# Antibody Fv design against an Acidobacteriota ferredoxin family protein

Target, a ferredoxin family protein from Acidobacteriota: MANPKIPREKVPWFPTVNYDACIHDRECINFCKNNVFDWNEALDVPEVVNPYNCVLGCDACKQICPSEAISFPSREELRAVVRRLSMEHREAGAEDTARP

Starting Fv, numbered sequentially along each chain: VH: QVQLTESGPGLVAPSQSLSITCTVSGFSLTKYLVHWVRQPPGKGLEWLVVIRRGGKADYNSALKSRLSISKDNSKSQVFLKMNSLQTDDTAMYYCARKSSLDYWGQGTTLTVSS VL: DIELTQSPATLSVTPGDSVSLSCRASQSVRRSLHWYQQKSHESPRLLIKYASELASGIPSRFSGSGSGTDFTLSINSVETEDFGMYFCQQHFGYRTTFGGGTKLEIK

Modelled complex:
């Protein structure tokens, strides 16, 4: 999971909010120390504004949400994506050293 | 400009049903929760029901068997029905929006009397 | 359901006094506690949201504090327009509840 050469923004690990299930308690915003969420005052809901601030594999905001409104991809999906991107990164590095 | 306006029958006999309407403007019912809250004369506020943006409802547990709520997003209207009215259902009935109830209607009075 | 207990039931004061109103929840509502003012013959007005955030247009003499189960609404230097009923409301879940209210009246 921790290949330091894979850009964080290529790994789609971040929360998704079900706005119909949300109870508007702001606990996700208050809990997350990585500023993944911001509050939309007009709609009275959390928005995922910094998805790539979410720590890979972290789903703690899902645990704290009392209405279970937050979901993440599975950890199996995360491992598969990281494995695939790690292989693509090695192939790209090989191409950079090849003569055209 | 956000506005909510309640309308209802005013006077209803015991055992009948209440139907009241909240008409909203300045916001969309597809994006905001709407609550009904009542206040008997000289008494406190009693929450009745919320209808969510997607149309699901959550009811005051003590009144759930007598209440139903629905809405028409295109007409900007929320409808409350209460069955088996008794004299102690006499109250001012308000609609209000959001979880923090930032805007309230002026209320509509219901009197339940024979 | 979560019960909210407000105390005192009635609070008699002179304009200029500072007062505190209590709201206690039967279980934690975290910060999902709001305060309302209701004057005679008027609809309730939101004063404080999420325990301590002043609602739009509300004078700074009002403030809120607390989390979990114990909450306080404070009015610094009560003005004549402040007399009326005060209610707390929790929304920790879809089924919200109100406290029984505190009447703030002139002494």
């Amino acid at each position: 999971m921790a290949n330091p050469k894979i850009p964080r923004e290529k790994v789609p690990w971040f929360p998704t909010v079900n706005y119909d299930a949300c109870i508007h308690d702001r606990e996700c915003i208050n809990f997350c120390k990585n500023n993944v969420f911001d509050w939309n005052e007009a709609l009275d809901v959390p928005e995922v504004v910094n998805p790539y601030n979410c720590v890979l594999g972290c789903d703690a905001c899902k645990q704290i949400c009392p209405s279970e409104a937050i979901s993440f991809p599975s950890r199996e999906e995360l491992r598969a994506v990281v494995r695939r991107l790690s292989m693509e990164h090695r192939e790209a590095g090989a191409e950079d050293t090849a003569r055209p | 400009q956000v506005q909510l306006t309640e309308s209802g029958p005013g006077l209803v006999a015991p055992s009948q049903s209440l139907s009241i309407t909240c008409t909203v403007s300045g916001f969309s019912l597809t994006k905001y929760l709407v609550h009904w809250v009542r206040q008997p004369p000289g008494k406190g506020l009693e929450w009745l029901v919320v209808i969510r943006r997607g149309g699901k409802a959550d009811y005051n547990s003590a009144l759930k068997s007598r209440l139903s709520i629905s809405k028409d997003n295109s007409k900007s209207q929320v409808f409350l029905k209460m069955n088996s009215l008794q004299t102690d259902d006499t109250a001012m009935y308000y609609c209000a929006r959001k979880s923090s109830l930032d805007y309230w209607g002026q209320g509509t009075t219901l009197t339940v009397s024979s | 359901d979560i019960e909210l207990t407000q105390s005192p039931a009635t609070l008699s004061v002179t304009p200029g006094d500072s007062v505190s109103l209590s709201c206690r929840a039967s279980q934690s509502v975290r910060r999902s506690l709001h305060w309302y003012q209701q004057k005679s013959h008027e609809s309730p007005r939101l004063l404080i949201k999420y325990a301590s955030e002043l609602a739009s247009g509300i004078p700074s003499r009002f403030s809120g504090s607390g989390s979990g189960t114990d909450f306080t609404l404070s009015i610094n230097s009560v003005e004549t327009e402040d007399f009326g009923m005060y209610f707390c409301q929790q929304h920790f879940g879809y089924r919200t509840t109100f406290g029984g209210g505190t009447k703030l009246e002139i002494k």

All structures and binding outcomes here are computer predictions, not measurements.

## The heavy-chain loops

The first mutant, heavy K98H in CDR-H3, is a poorer predicted binder than the starting design. The lysine hydrogen-bonds to the backbone of target E41 and lies against target D44, whereas the histidine mutant cannot be placed reliably on the target. A shorter, mostly uncharged side chain probably suits this acidic patch less well. The parent sequence stays as it is.

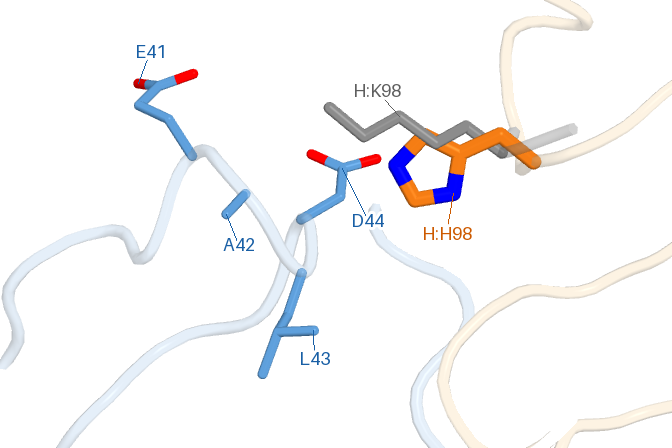
Heavy K98H beside target E41, A42, L43 and D44, with the old side chain gray, the new one orange and target residues blue. Dashes in these pictures mark polar contacts in a single prediction; the text counts only contacts that most of the models share.

With heavy R53K in CDR-H2, predicted affinity decreases sharply. The arginine only grazes target Y19, D20, H24, L43 and V45, yet the lysine mutant has no dependable binding arrangement. The charge is conserved, so arginine's reach or flat guanidinium group may matter, though such faint contacts do not explain the size of the loss.

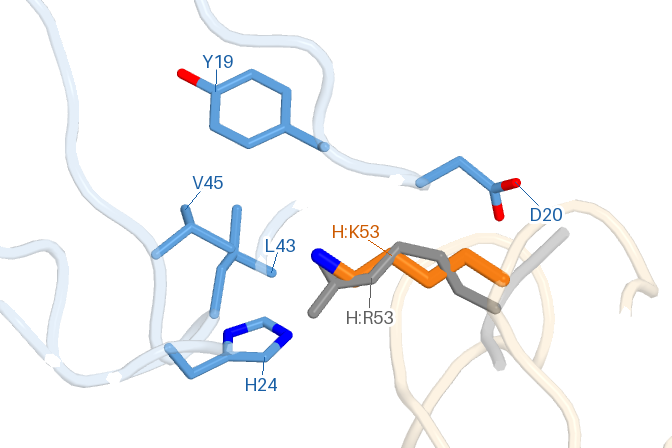
Heavy R53K near target Y19, D20, H24, L43 and V45.

Combining heavy L33W in CDR-H1 with heavy S100K in CDR-H3 is computed to be strongly favorable. Leucine rests on target H24 alone, while the broader tryptophan covers target C22, I23 and H24. The serine has no lasting contact, but lysine forms a salt bridge with target D44. Heavy S99 also gains a hydrogen bond to target H24. Added burial and charge pairing could both contribute, and this mutant cannot separate them. It becomes the parent sequence.

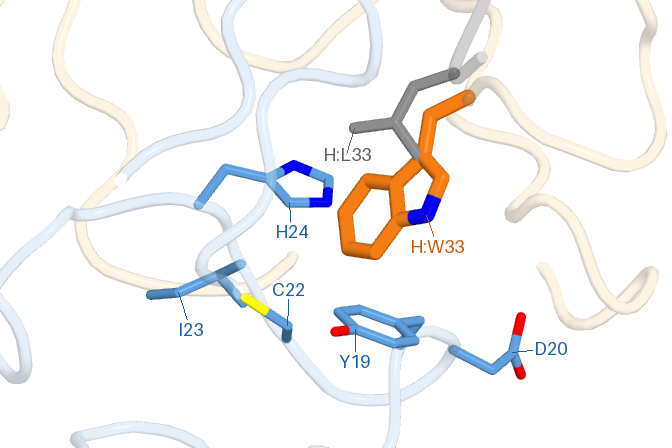
Heavy L33W with target C22, I23, H24 and their neighbors.

## CDR-L3 and CDR-H1

Light H91S, in CDR-L3, increases predicted affinity and is carried forward. The histidine hydrogen-bonds to the backbone of target I23 and H24, while serine merely brushes I23. Losing those bonds does not account for a gain, although a smaller residue might ease crowding.

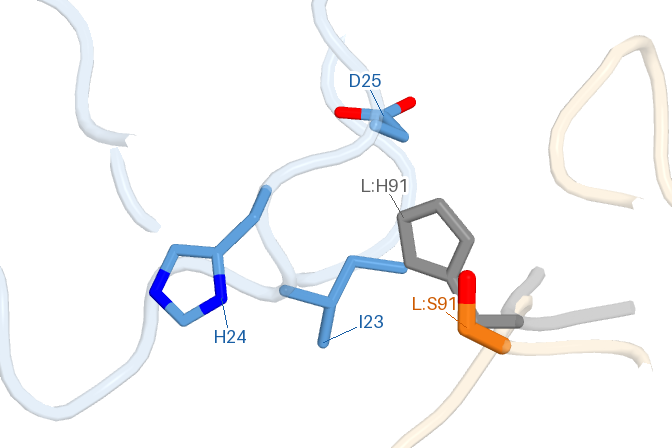
Light H91S next to target I23, H24 and D25.

Heavy Y32L in CDR-H1 gives a better predicted binder. Tyrosine lies against target A42 and L43 and hydrogen-bonds to the A42 backbone; leucine keeps just the nonpolar contact with L43. Heavy K98 and K100 both gain salt bridges to target E41, although heavy D102 comes near that same acid and some contacts with target D20 and C22 disappear. The compact leucine may let CDR-H3 settle closer to E41. This swap joins the parent sequence.

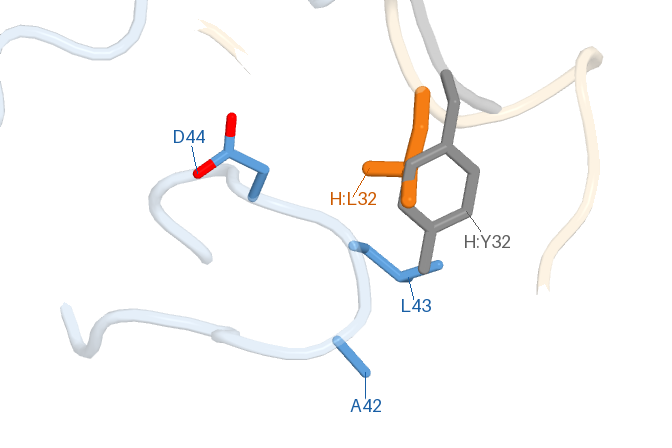
Heavy Y32L facing target A42, L43 and D44.

At the same position, heavy L32R is predicted to be very harmful. Arginine makes more direct contacts than leucine, bonding to the backbone of target A42 and L43 and lying along L43 and D44. However, heavy K98 shifts its salt bridge to target D44, and both it and heavy K100 lose hold of target E41. Like the earlier tyrosine, a large residue that binds the A42 backbone seems to interfere with that pairing, so leucine stays.

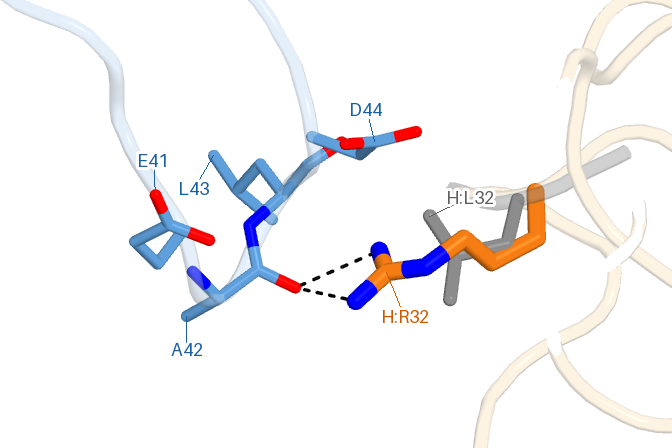
Heavy L32R alongside target E41, A42, L43 and D44.

## CDR-H2 and CDR-H3

The double mutant heavy R53Y with heavy K98E is a much poorer predicted binder. In the parent sequence, the arginine rests against target Y19, and the lysine engages target E41 and D44. The mutant yields no trustworthy pose, so its contacts cannot be read. Charge reversal beside an acidic patch is a plausible cause, but this pair alone cannot assign the blame.

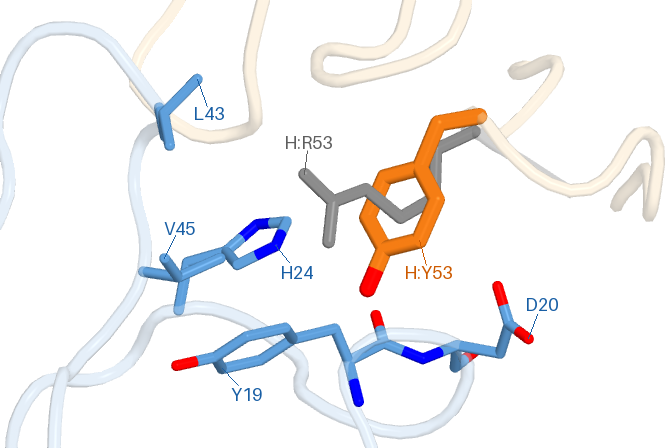
Heavy R53Y, laid onto the parent sequence's pose, near target Y19, D20, H24, L43 and V45.

Predicted affinity falls steeply with heavy S99Y. Serine's hydrogen bond to target H24 gives way to a ring lying across target I23 and H24, plus a backbone hydrogen bond to target D44. Heavy W33 loses its contact with I23, suggesting that the tyrosine intrudes on a space that is already filled.

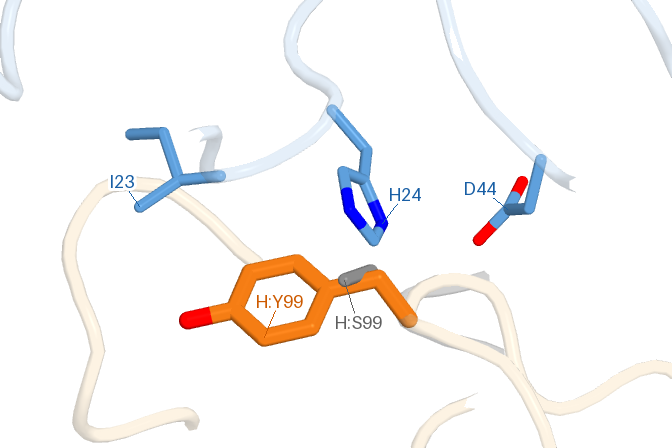
Heavy S99Y with target I23, H24 and D44.

On its own, heavy K98E is computed to be highly unfavorable. The lysine's salt bridge and hydrogen bond to target E41 vanish, and the glutamate sits against the equally negative target D44. Heavy K100 also loses its bridge to E41. Repulsion is a likely cause, and this swap could account for the earlier double mutant's loss, leaving the effect of heavy R53Y unknown.

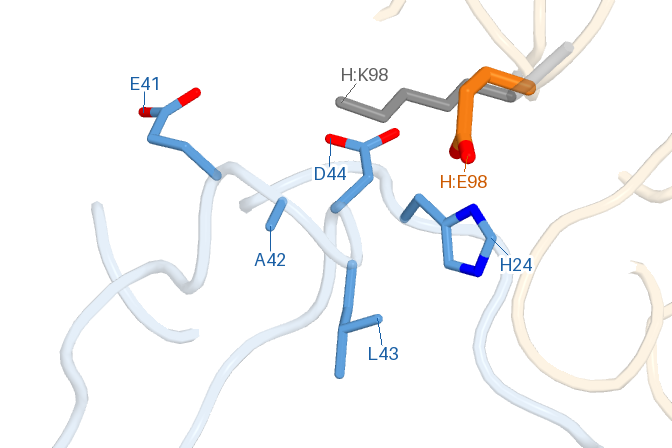
Heavy K98E amid target H24, E41, A42, L43 and D44.

## Around target D20 to E27 and P66

Heavy W33Q leaves predicted affinity about where it was. Glutamine trades tryptophan's cover of target I23 and H24 for a hydrogen bond to H24, while heavy S99 loses its own bond to that residue. A large aromatic is evidently not required here. This hints that heavy S100K supplied much of the earlier joint gain, though that swap is never tested alone. The parent sequence keeps tryptophan.

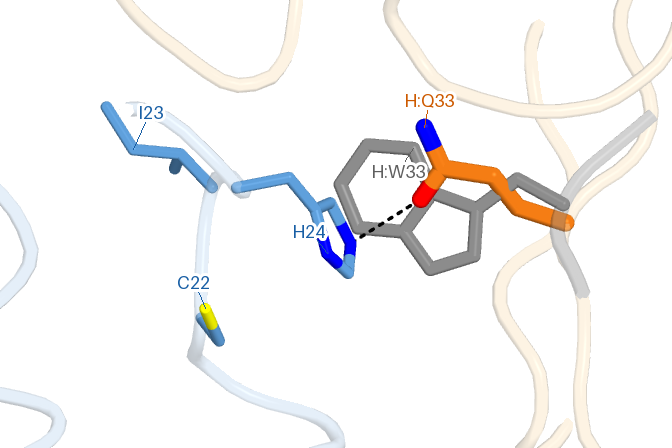
Heavy W33Q beside target C22, I23 and H24.

In CDR-H2, heavy G54S is predicted to be harmless. Glycine hardly reaches target D20, whereas serine hydrogen-bonds to it through both backbone and side chain, and heavy R52 gains a salt bridge to it. Heavy W33 slides from target I23 to C22. The new polar bonds may do little more than replace bonds to water, and the swap is not adopted.

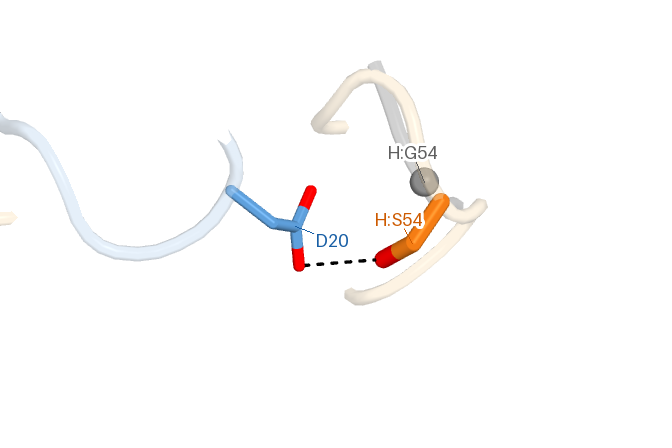
Heavy G54S next to target D20.

The CDR-L3 mutant light F92A is neither a better nor a poorer predicted binder. Phenylalanine stacks against target P66; alanine gives that up and only skims target I23. The proline contact appears to contribute little, and the parent sequence is unchanged.

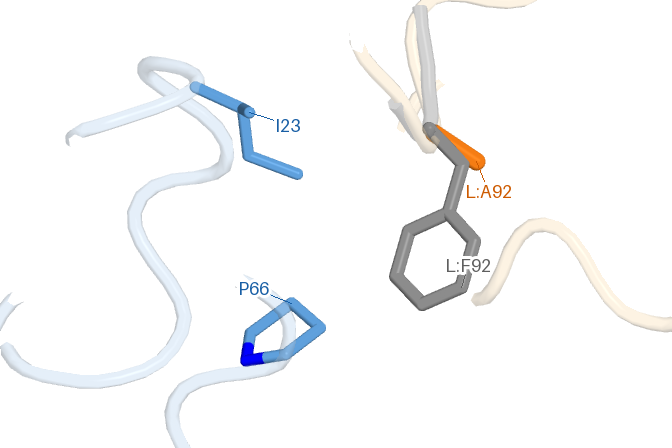
Light F92A with target I23 and P66.

Light R31Y, in CDR-L1, is computed to be neutral. Both side chains make only glancing contact with target E27, so the arginine's charge probably does little there. Small gains on the heavy chain, including a hydrogen bond from R53 to the backbone of target L43, bring no clear benefit, and arginine remains.

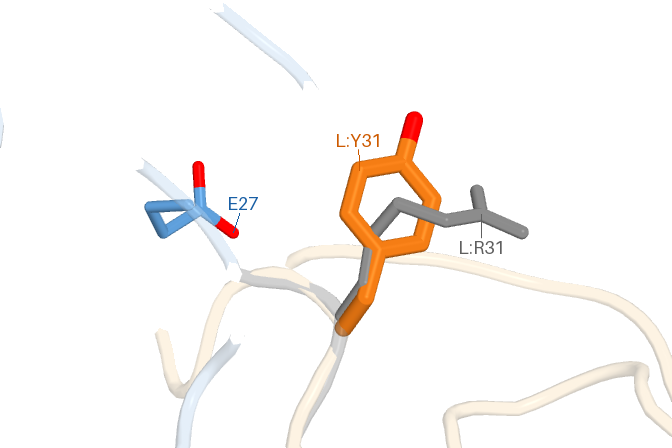
Light R31Y near target E27.

## CDR-H3 between target H24 and D44

Heavy S99E lowers predicted affinity. Glutamate preserves the hydrogen bond to target H24 and adds close contact with it, but brings a negative charge near target D44. Keeping the bond is therefore not enough, and repulsion or extra bulk probably outweighs it.

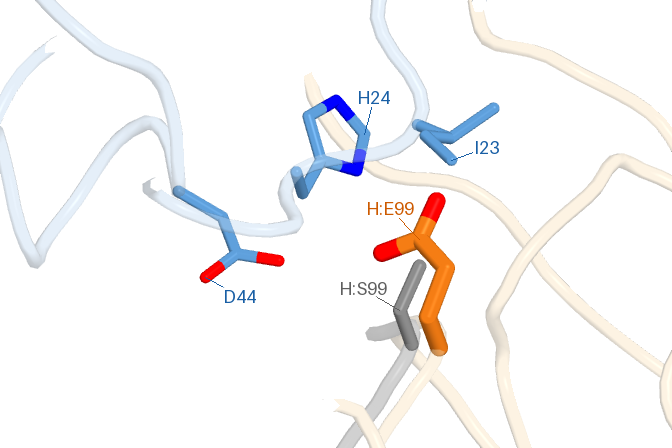
Heavy S99E with target I23, H24 and D44.

The swap heavy S99L is predicted to be harmful. Leucine replaces the hydrogen bond with nonpolar contact to target I23 and H24, and heavy W33 comes away from I23, as it does with tyrosine. Aromatic, acidic and aliphatic replacements all fare worse than serine, so small size is the simplest shared explanation.

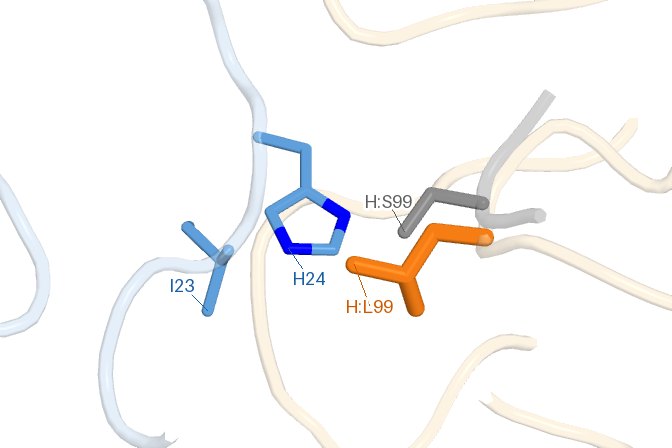
Heavy S99L against target I23 and H24.

Heavy K98T is computed to be unfavorable. The short threonine loses target E41 and scarcely reaches target D44. Heavy K100 also loses its bridge to E41 and sits near the positive target R26. Together with histidine and glutamate, this points to a need for a long, positive side chain, and lysine stays.

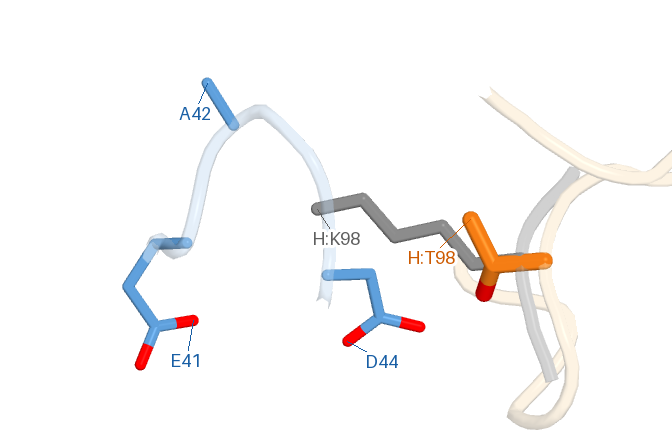
Heavy K98T near target E41, A42 and D44.

## CDR-H2 and the light-chain tyrosines

When heavy R52H and light Y94L are made together, predicted affinity decreases greatly. The arginine's hydrogen bond to the backbone of target D20 becomes a simple touch from histidine. The CDR-L3 tyrosine bonds to the backbone of target A21 and lies on A21 and I23, but leucine holds no persistent contact. The bridge from heavy K98 to target E41 and the bond from heavy S99 to target H24 also go. Weaker anchoring of this target loop may unsettle the wider interface, though neither swap can be singled out.

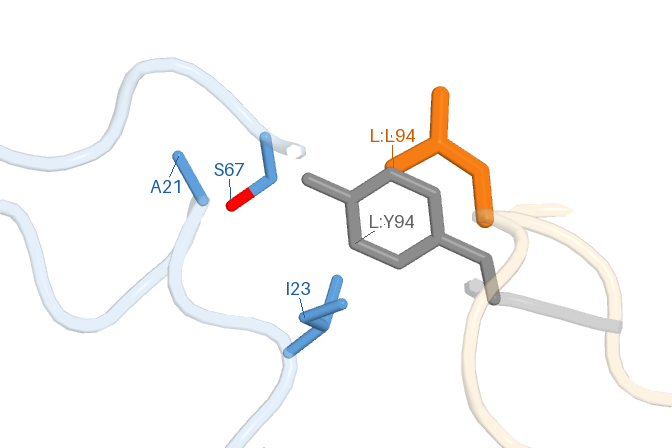
Light Y94L with target A21, I23 and S67.

Light Y50F in CDR-L2 has no appreciable effect on predicted affinity. Removing the hydroxyl costs a hydrogen bond to the backbone of target H24, but the ring still lies on target D25 and R26, and the heavy S99 backbone gains a bond to target D44. The hydroxyl appears dispensable, though the parent sequence retains it.

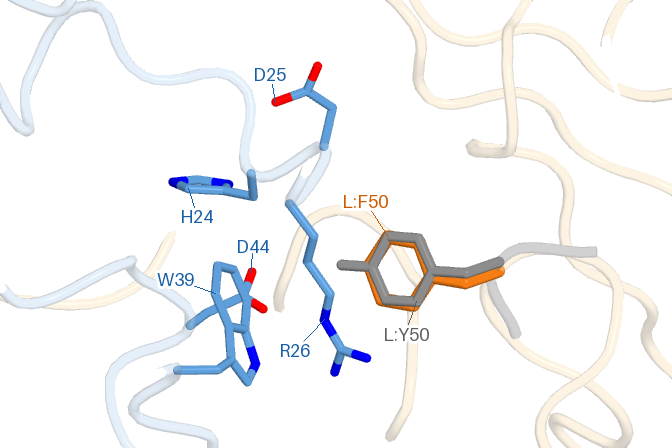
Light Y50F beside target H24, D25, R26, W39 and D44.

## The whole interface

The best design carries heavy Y32L, L33W and S100K together with light H91S. It is a far better predicted binder than the starting Fv, and its interface is modelled with confidence.

Final sequence: VH: QVQLTESGPGLVAPSQSLSITCTVSGFSLTKLWVHWVRQPPGKGLEWLVVIRRGGKADYNSALKSRLSISKDNSKSQVFLKMNSLQTDDTAMYYCARKSKLDYWGQGTTLTVSS VL: DIELTQSPATLSVTPGDSVSLSCRASQSVRRSLHWYQQKSHESPRLLIKYASELASGIPSRFSGSGSGTDFTLSINSVETEDFGMYFCQQSFGYRTTFGGGTKLEIK

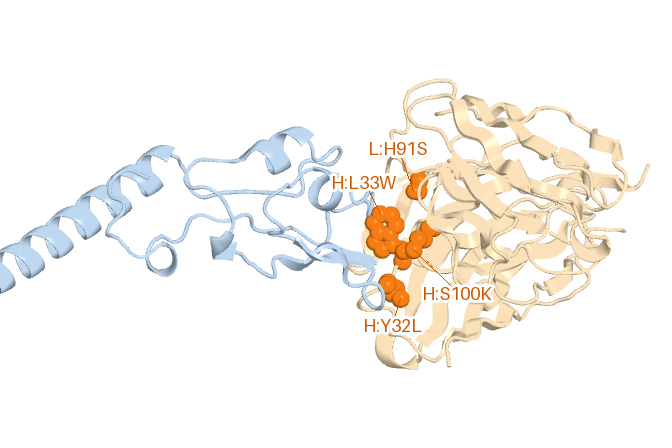
The final complex, with the target pale blue, the binder pale orange and side chains that differ from the start as orange spheres.

The predictions favor long, positive side chains facing target E41 and D44, supplied by lysines at heavy 98 and 100. They also favor compact neighbors: leucine at heavy 32 against target L43, serine at heavy 99 beside target H24, and serine at light 91 near target I23.

Along target Y19 to I23, the predictions support keeping arginine at heavy 53, where even lysine fares badly. Heavy R52 and light Y94, which bond to the target backbone, are also best retained, although they are tested only as a pair.

There is more freedom elsewhere. Heavy 33 accepts tryptophan or glutamine, light 50 accepts tyrosine or phenylalanine, and heavy 54, light 31 and light 92 each tolerate the swap tried.

The changes to avoid are acids near target D44, a shorter residue at heavy 98, bulk at heavy 99 and arginine at heavy 32. Extra contacts alone do not raise predicted affinity, especially when they come at the expense of the salt bridges to target E41.